The target is a cytidyltransferase-like domain-containing protein from the Parcubacteria group.

Target sequence: MLPDTIAEPIKGKKVMVFGVFDGLHEGHRSFLSQARGLGDYVIAVVARDEVVEKLKGRSPLRPLESRIEELRKSGVIGEAVAGDTEPGRYSMVEAHRPAVIAFGYDQDALRADFMSRLDRFDFQIDVLVLKSFEPEKYHSSRMR

Starting minibinder sequence: QEREREREMRELLRELEELRLELRRLRREIRRLRRAPRSPENRRRLREVRREYEEKRARREEVLRRLEPFLYYNLWD

Predicted structure:
């Protein structure tokens, strides 16, 4: 059976999402479930500790490897990978060639940054924005 | 404070979108002029449009740089 020889290419529509994912909660699970509904396979790109610290002035509570491991155990994604060491690179988009990139309702800046570079890719990518899940509950706790 | 940061982010986002549309328009114009007859007027116009394109591209890079603090601003990510 030809599809068995290599795990690549992945059959089906790939959906890529971005985030810090610093402790997986119901908001993240809703977001990831919605992303899964857009295709067959979700790749979560997890921001590196040093990038988060440089841009926000504060490290994530959990190191990158822990955040990736929790995502991999969640049962709602196909793959979790580390993001680039610098913002704006999007090297994993080139490598994985997703058909869809989905952004959360609160990721306008990241979406705009990606959209400003969209014509660098030689394949079609659909960019979508997903619905919020109980934003007052999780948004409030994260803002404190 | 949060209202002020939100406003700043929105202004940057608005400008970035305007630049995106302008850069696409300029790229189309460059392609059109490259296919046009090679008159002195067309060559001069091409140089002008290319200069404008590079100016807008440089401004876009500056706007993107100013947007960096907001890339992971939202807390639930």
């Amino acid at each position: 059976m030809l599809p068995d020889t290599i795990a690549e290419p992945i059959k089906g529509k790939k959906v890529m999402v971005f985030g810090v994912f610093d402790g997986l909660h119901e908001g993240h699970r809703s977001f990831l479930s919605q992303a899964r509904g857009l295709g067959d396979y979700v790749i979560a790109v997890v921001a590196r500790d040093e990038v988060v610290e440089k841009l926000k002035g504060r490290s994530p509570l959990r190191p990158l490897e822990s955040r990736i491991e929790e995502l991999r155990k969640s049962g709602v994604i196909g793959e979790a990978v580390a993001g680039d060491t610098e913002p704006g690179r999007y090297s994993m988009v080139e490598a994985h060639r997703p058909a869809v990139i989905a952004f959360g309702y609160d990721q306008d800046a990241l979406r705009a940054d990606f959209m400003s570079r969209l014509d660098r890719f030689d394949f079609q990518i659909d960019v979508l924005v997903l619905k919020s899940f109980e934003p007052e509950k999780y948004h409030s706790s994260r803002m404190r | 404070q949060e209202r002020e940061r939100e406003r700043e982010m929105r202004e940057l986002l608005r400008e970035l979108e305007e630049l995106r549309l302008e850069l696409r328009r300029l790229r189309r114009e460059i392609r059109r002029l490259r296919r046009a007859p090679r008159s002195p007027e067309n060559r001069r116009r091409l140089r002008e449009v290319r200069r404008e394109y590079e100016e807008k591209r440089a401004r876009r890079e500056e706007v993107l740089r100013r947007l960096e603090p907001f890339l992971y601003y939202n807390l639930w990510d």

All structures and binding outcomes here were computed, and none has been checked by experiment.

The first step was M9A, in the binder's first helix, where methionine only grazed the target's A109. Predicted binding was greatly reduced, and the starting design remained the running best. The alanine variant could not be placed reliably on the target, so it had no contacts to interpret. The methionine's faint contact did not explain so large a drop.

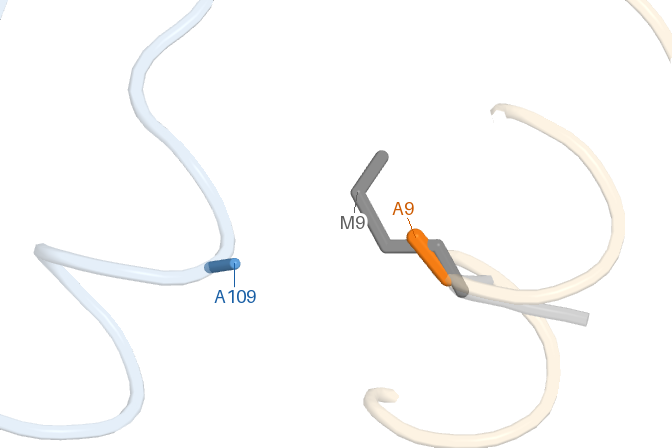
M9A beside the target's A109, with the old side chain in gray, the new one in orange and the target in blue. These views use one predicted model apiece and draw its polar contacts as dashes; a bond that most other predictions lack is treated as absent in the text.

Next came L13V, one turn along the same helix, where leucine had rested against the target's D108. This greatly improved predicted binding and became the running best. Valine sat against the target's A109 and A112 instead. The binder's E17 gained a salt bridge with R111 and its R20 met M115 and S116, although its L64 left S116. The shorter side chain probably let the binder's helix settle closer over the two alanines, bringing later turns within reach of the target.

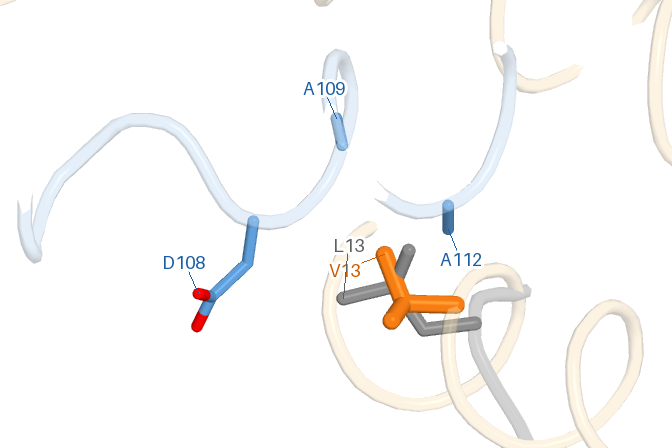
L13V with the target's D108, A109 and A112.

L71F changed a leucine in the binder's C-terminal loop that lay on the target's A109, L110 and D113. Predicted binding was reduced, and leucine was kept. Phenylalanine held those contacts and also reached the target's L55 and P87. Elsewhere the binder's R60 and W76 gained contacts, but its L75 lost a backbone hydrogen bond to the target's D106. The larger ring may have nudged the loop out of position, at a cost the added contacts did not repay.

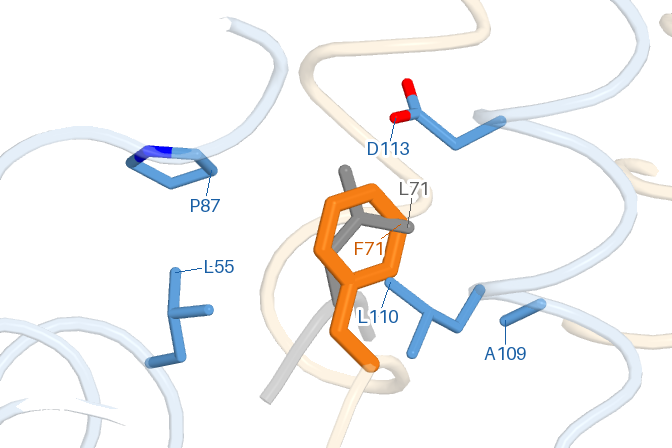
L71F among the target's L55, P87, A109, L110 and D113.

M9G removed the side chain of a methionine that now leaned on the target's A109. With predicted binding unchanged, the running best stood. Glycine made no lasting contact, while the binder's L64 picked up the target's R117 and its R20 let go of S116. Methionine thus seemed dispensable once V13 was present. M9A had been made in the L13 background, so the two results were not a direct comparison of alanine with glycine.

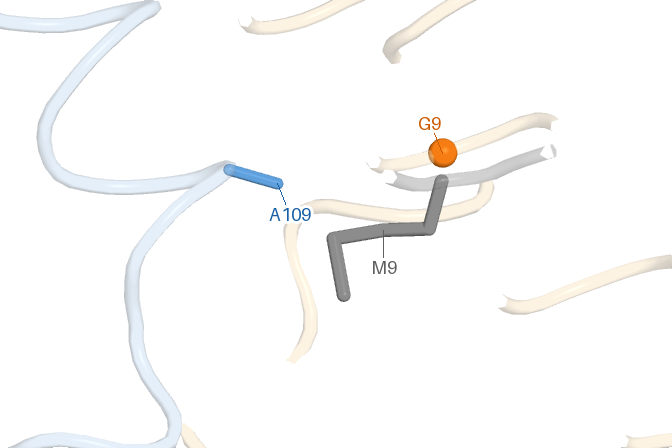
M9G next to the target's A109.

The following step combined R60L/P69L in the binder's second helix. R60 had hydrogen-bonded to the backbone of the target's S116, and P69 had only brushed L55. The pair reduced predicted binding sharply and was discarded. L60 had no persistent partner, and L69 stayed at the fringe of L55. Leucine's side chain cannot donate the lost hydrogen bond, but replacing proline could also have altered the backbone leading into the loop. Neither substitution was tested alone.

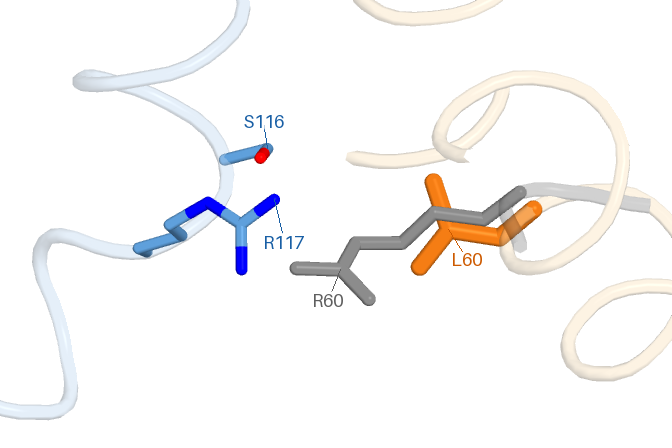
R60L near the target's S116 and R117.

L71A shortened the binder leucine that covered the target's A109, L110 and D113. Predicted binding was essentially unchanged, and the substitution was not carried forward. Alanine retained only the contact with A109. Taken with L71F, this suggested that the position tolerated a smaller side chain more readily than a bulkier one.

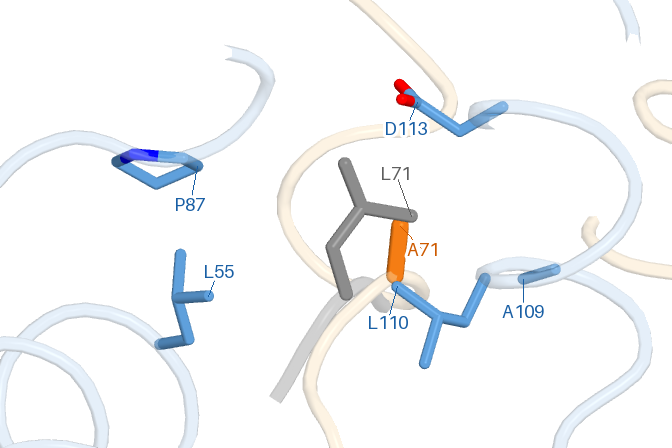
L71A with the target's L55, P87, A109, L110 and D113.

At the binder's C-terminus, D77Q replaced an aspartate in marginal contact with the target's H28, K56 and S140. The step left predicted binding unchanged, so aspartate stayed. Glutamine was just as loosely engaged, near K56, R58 and D106. The side chain's negative charge appeared to contribute little in this design.

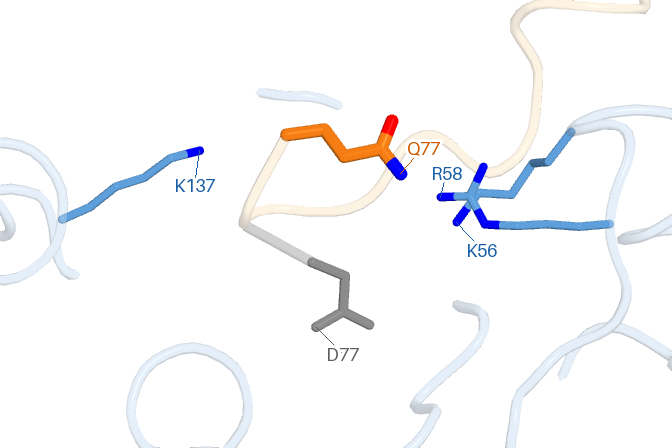
D77Q near the target's K56, R58 and K137, with the old binder overlaid on the new pose.

In L67K, the residue replaced was a second-helix leucine that sat against the target's A109. A large reduction in predicted binding followed, and the running best was retained. No dependable arrangement of the complex emerged. A likely reason was that A109 offered only a small nonpolar surface, where a lysine would lose water without a charged partner close enough to compensate.

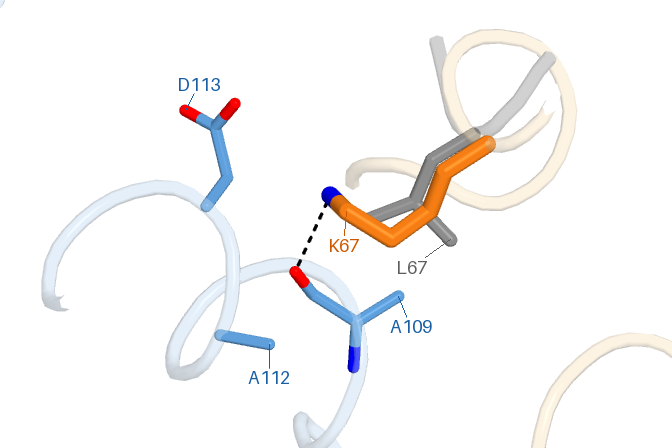
L67K with the target's A109, A112 and D113.

W76H/D77R altered the end of the binder's loop. W76 had lain against the target's H25, G27, Y105, S132, Y138 and H139, with a backbone hydrogen bond to D106, while D77 was barely engaged. Predicted binding was unchanged overall, and neither substitution was kept. H76 made only a backbone hydrogen bond to H25. R77 formed a salt bridge with D106, touched F31 and bonded through its backbone to H28, while the binder's L75 lost its bond to D106. Gains and losses may have cancelled, or the tryptophan's broad contact may have counted for little.

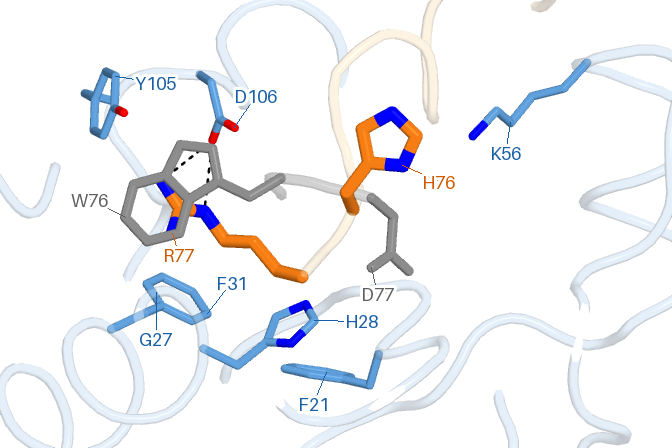
W76H/D77R among the target's F21, G27, H28, F31, K56, Y105 and D106.

E17A took away the first-helix glutamate that formed a salt bridge with the target's R111. Predicted binding held unchanged, as did the running best. Alanine no longer engaged the target. Exposed salt bridges often add little because water competes for both charges, and this one was probably not the main source of the earlier gain from L13V.

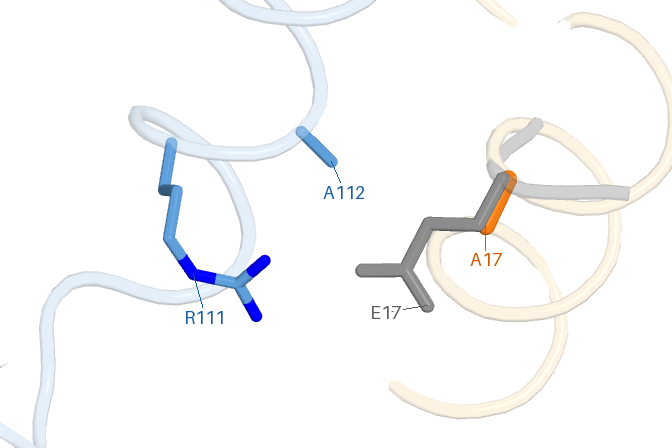
E17A beside the target's R111 and A112.

The step after that was E68A, at a second-helix glutamate resting on the target's P87. It too left predicted binding unchanged and was set aside. Alanine lost P87 and only skimmed L55. A charged side chain lying against a proline presumably had little to offer.

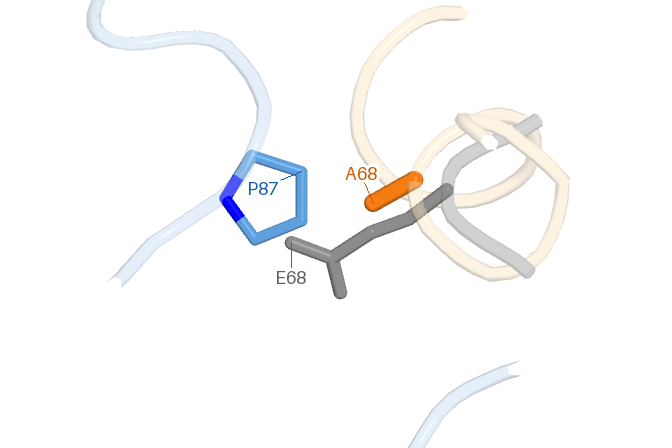
E68A next to the target's P87.

Y73L replaced a loop tyrosine that, in this model, only just reached the target's Q107. The result was unchanged predicted binding, and tyrosine stayed. Leucine made glancing contact with the target's D106, and the binder's L71 gained contact with L55. Neither side chain was buried in the target here, which may explain why the swap went unnoticed.

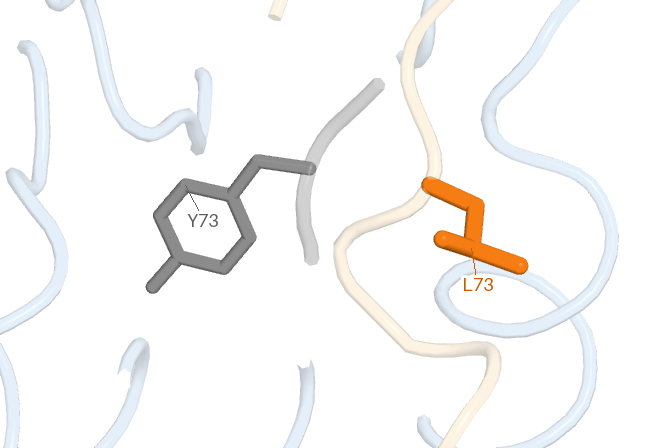
Y73L with the old binder overlaid on the new pose and no target residue close enough to draw.

L64R changed a second-helix leucine that lay against the target's D113. Predicted binding improved, making this the running best, with V13 and R64. Arginine hydrogen-bonded to both the side chain and the backbone of the target's S116, while the binder's R60 gave up its own bond to that backbone. R64 also lay along the target's R117 despite their like charges. A long hydrogen-bond donor probably suited this polar end of the target helix better than leucine had.

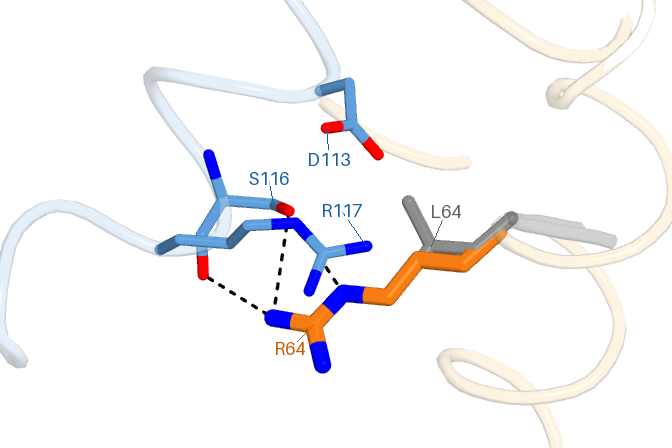
L64R with the target's D113, S116 and R117.

R28N affected a first-helix arginine that had no regular contact with the target. Predicted binding came out unchanged, and arginine was retained. Asparagine was equally uninvolved, as suited a position outside the interface. A hydrogen bond appeared between the binder's distant W76 and the target's Y105, more likely from variation in the modelled loop than from any direct effect.

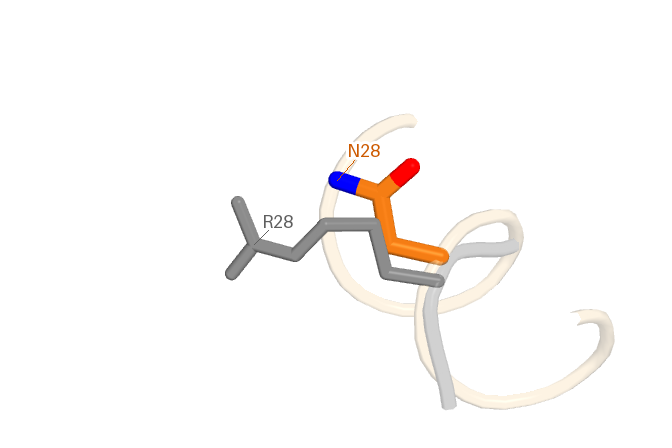
R28N, with no target residue near enough to be shown.

V13H/Y73S changed both the first helix and the loop. V13 had covered the target's A109 and A112. In the running best, Y73 now nestled among the target's F18, G19, V45, V46, A47 and L110, with a backbone hydrogen bond to Q107. Together the substitutions reduced predicted binding, and both were dropped. H13 touched D108 and A112 but not A109, and S73 lost hold of the target. The binder's Y72 shifted toward the target's V20 and A47, and its L75 came away from F21 and F31. Emptying a hydrophobic pocket and crowding the helix contact were both plausible causes, and the step could not separate them.

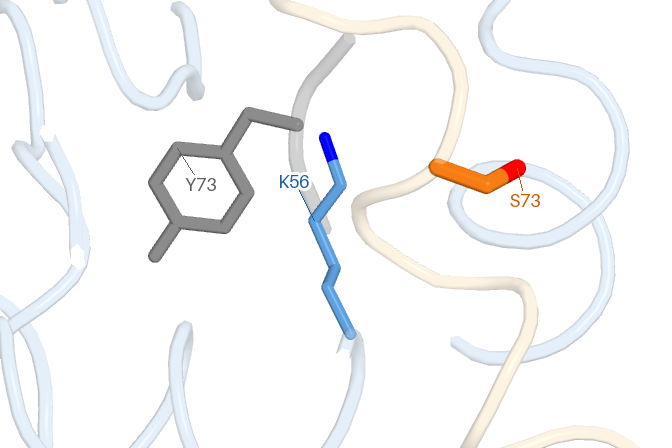
Y73S near the target's K56, with the old binder overlaid on the new pose.

In E17D/W76N, the binder's glutamate had paired with the target's R111, and its tryptophan had rested on H25 and Y105 while making backbone hydrogen bonds to H25 and D106. The combination improved predicted binding and became the running best. D17 preserved the salt bridge, and N76 kept both backbone bonds without the ring contacts. The binder's N74 gained a backbone-to-backbone hydrogen bond with the target's V20, its V13 added D108, and its R20 moved near the like-charged R111. Smaller side chains may have let the loop or the helix seat more closely, but neither substitution could be credited alone.

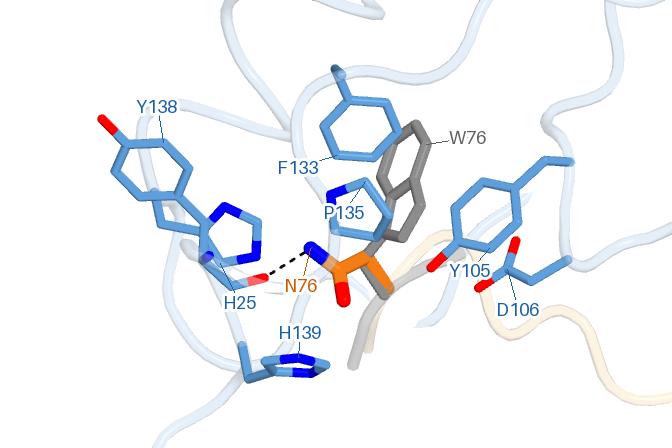
W76N with the target's H25, Y105, D106, F133, P135, Y138 and H139.

R20P replaced a first-helix arginine that lay on the target's M115 and S116, close to the positive charge of R111. Predicted binding was reduced, so arginine stayed. Proline touched only S116, and in the loop the binder's N74 lost its hydrogen bonds to the target's V20 and K56. Proline lacks both arginine's reach and the backbone NH that a helix needs, so lost contact and a distorted helix probably outweighed any relief of charge repulsion.

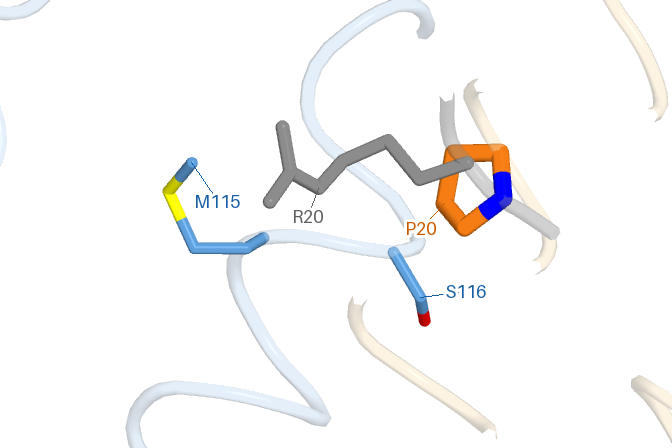
R20P beside the target's M115 and S116.

The best design overall carried L13V/E17D/L64R/W76N. Its predicted binding was greatly improved over the start, and its interface was modelled with confidence.

Final sequence: QEREREREMRELVRELDELRLELRRLRREIRRLRRAPRSPENRRRLREVRREYEEKRARREEVRRRLEPFLYYNLND

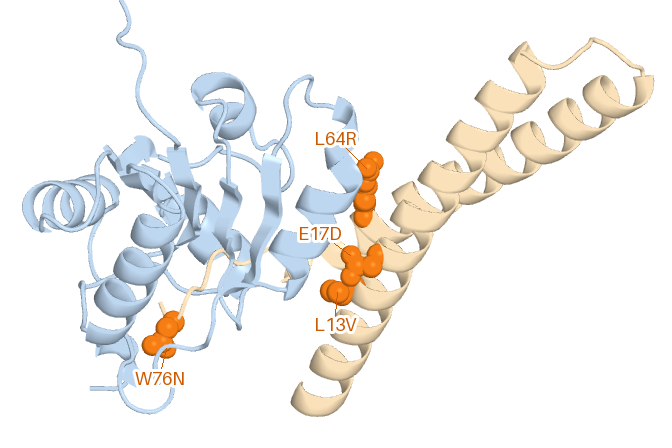
The final complex, with the target in pale blue, the binder in pale orange and the side chains that differ from the start as orange spheres.

The predictions favored a binder whose two helices sat closely on the target helix from D108 to D119. Over the target's A109 and A112, they favored compact nonpolar side chains, with valine at binder position 13 and leucine retained at 67. The polar end of that helix suited a long hydrogen-bond donor, R64, reaching the target's S116, with the binder's R20 lying across M115. Salt bridges from the binder's D17 and R27 to the target's R111 and D119 bordered this patch, though the one at position 17 had proved expendable and R27 was never varied.

The binder's loop carried the rest of the modelled interface. Y72 lay on the target's L55 and K56, Y73 filled the hydrophobic pocket around F18 and V45, and L75 covered F21 and F31. Backbone hydrogen bonds from binder positions 73 to 77 tied the loop to the target's V20, D22, H25, H28, D106 and Q107, and position 76 needed no large ring. The loop's pose varied between models, so these contacts were less certain. The predictions disfavored a positive charge at binder position 67, added bulk at 71 and proline at 20, along with the pairs R60L/P69L and V13H/Y73S and, in the starting design, M9A.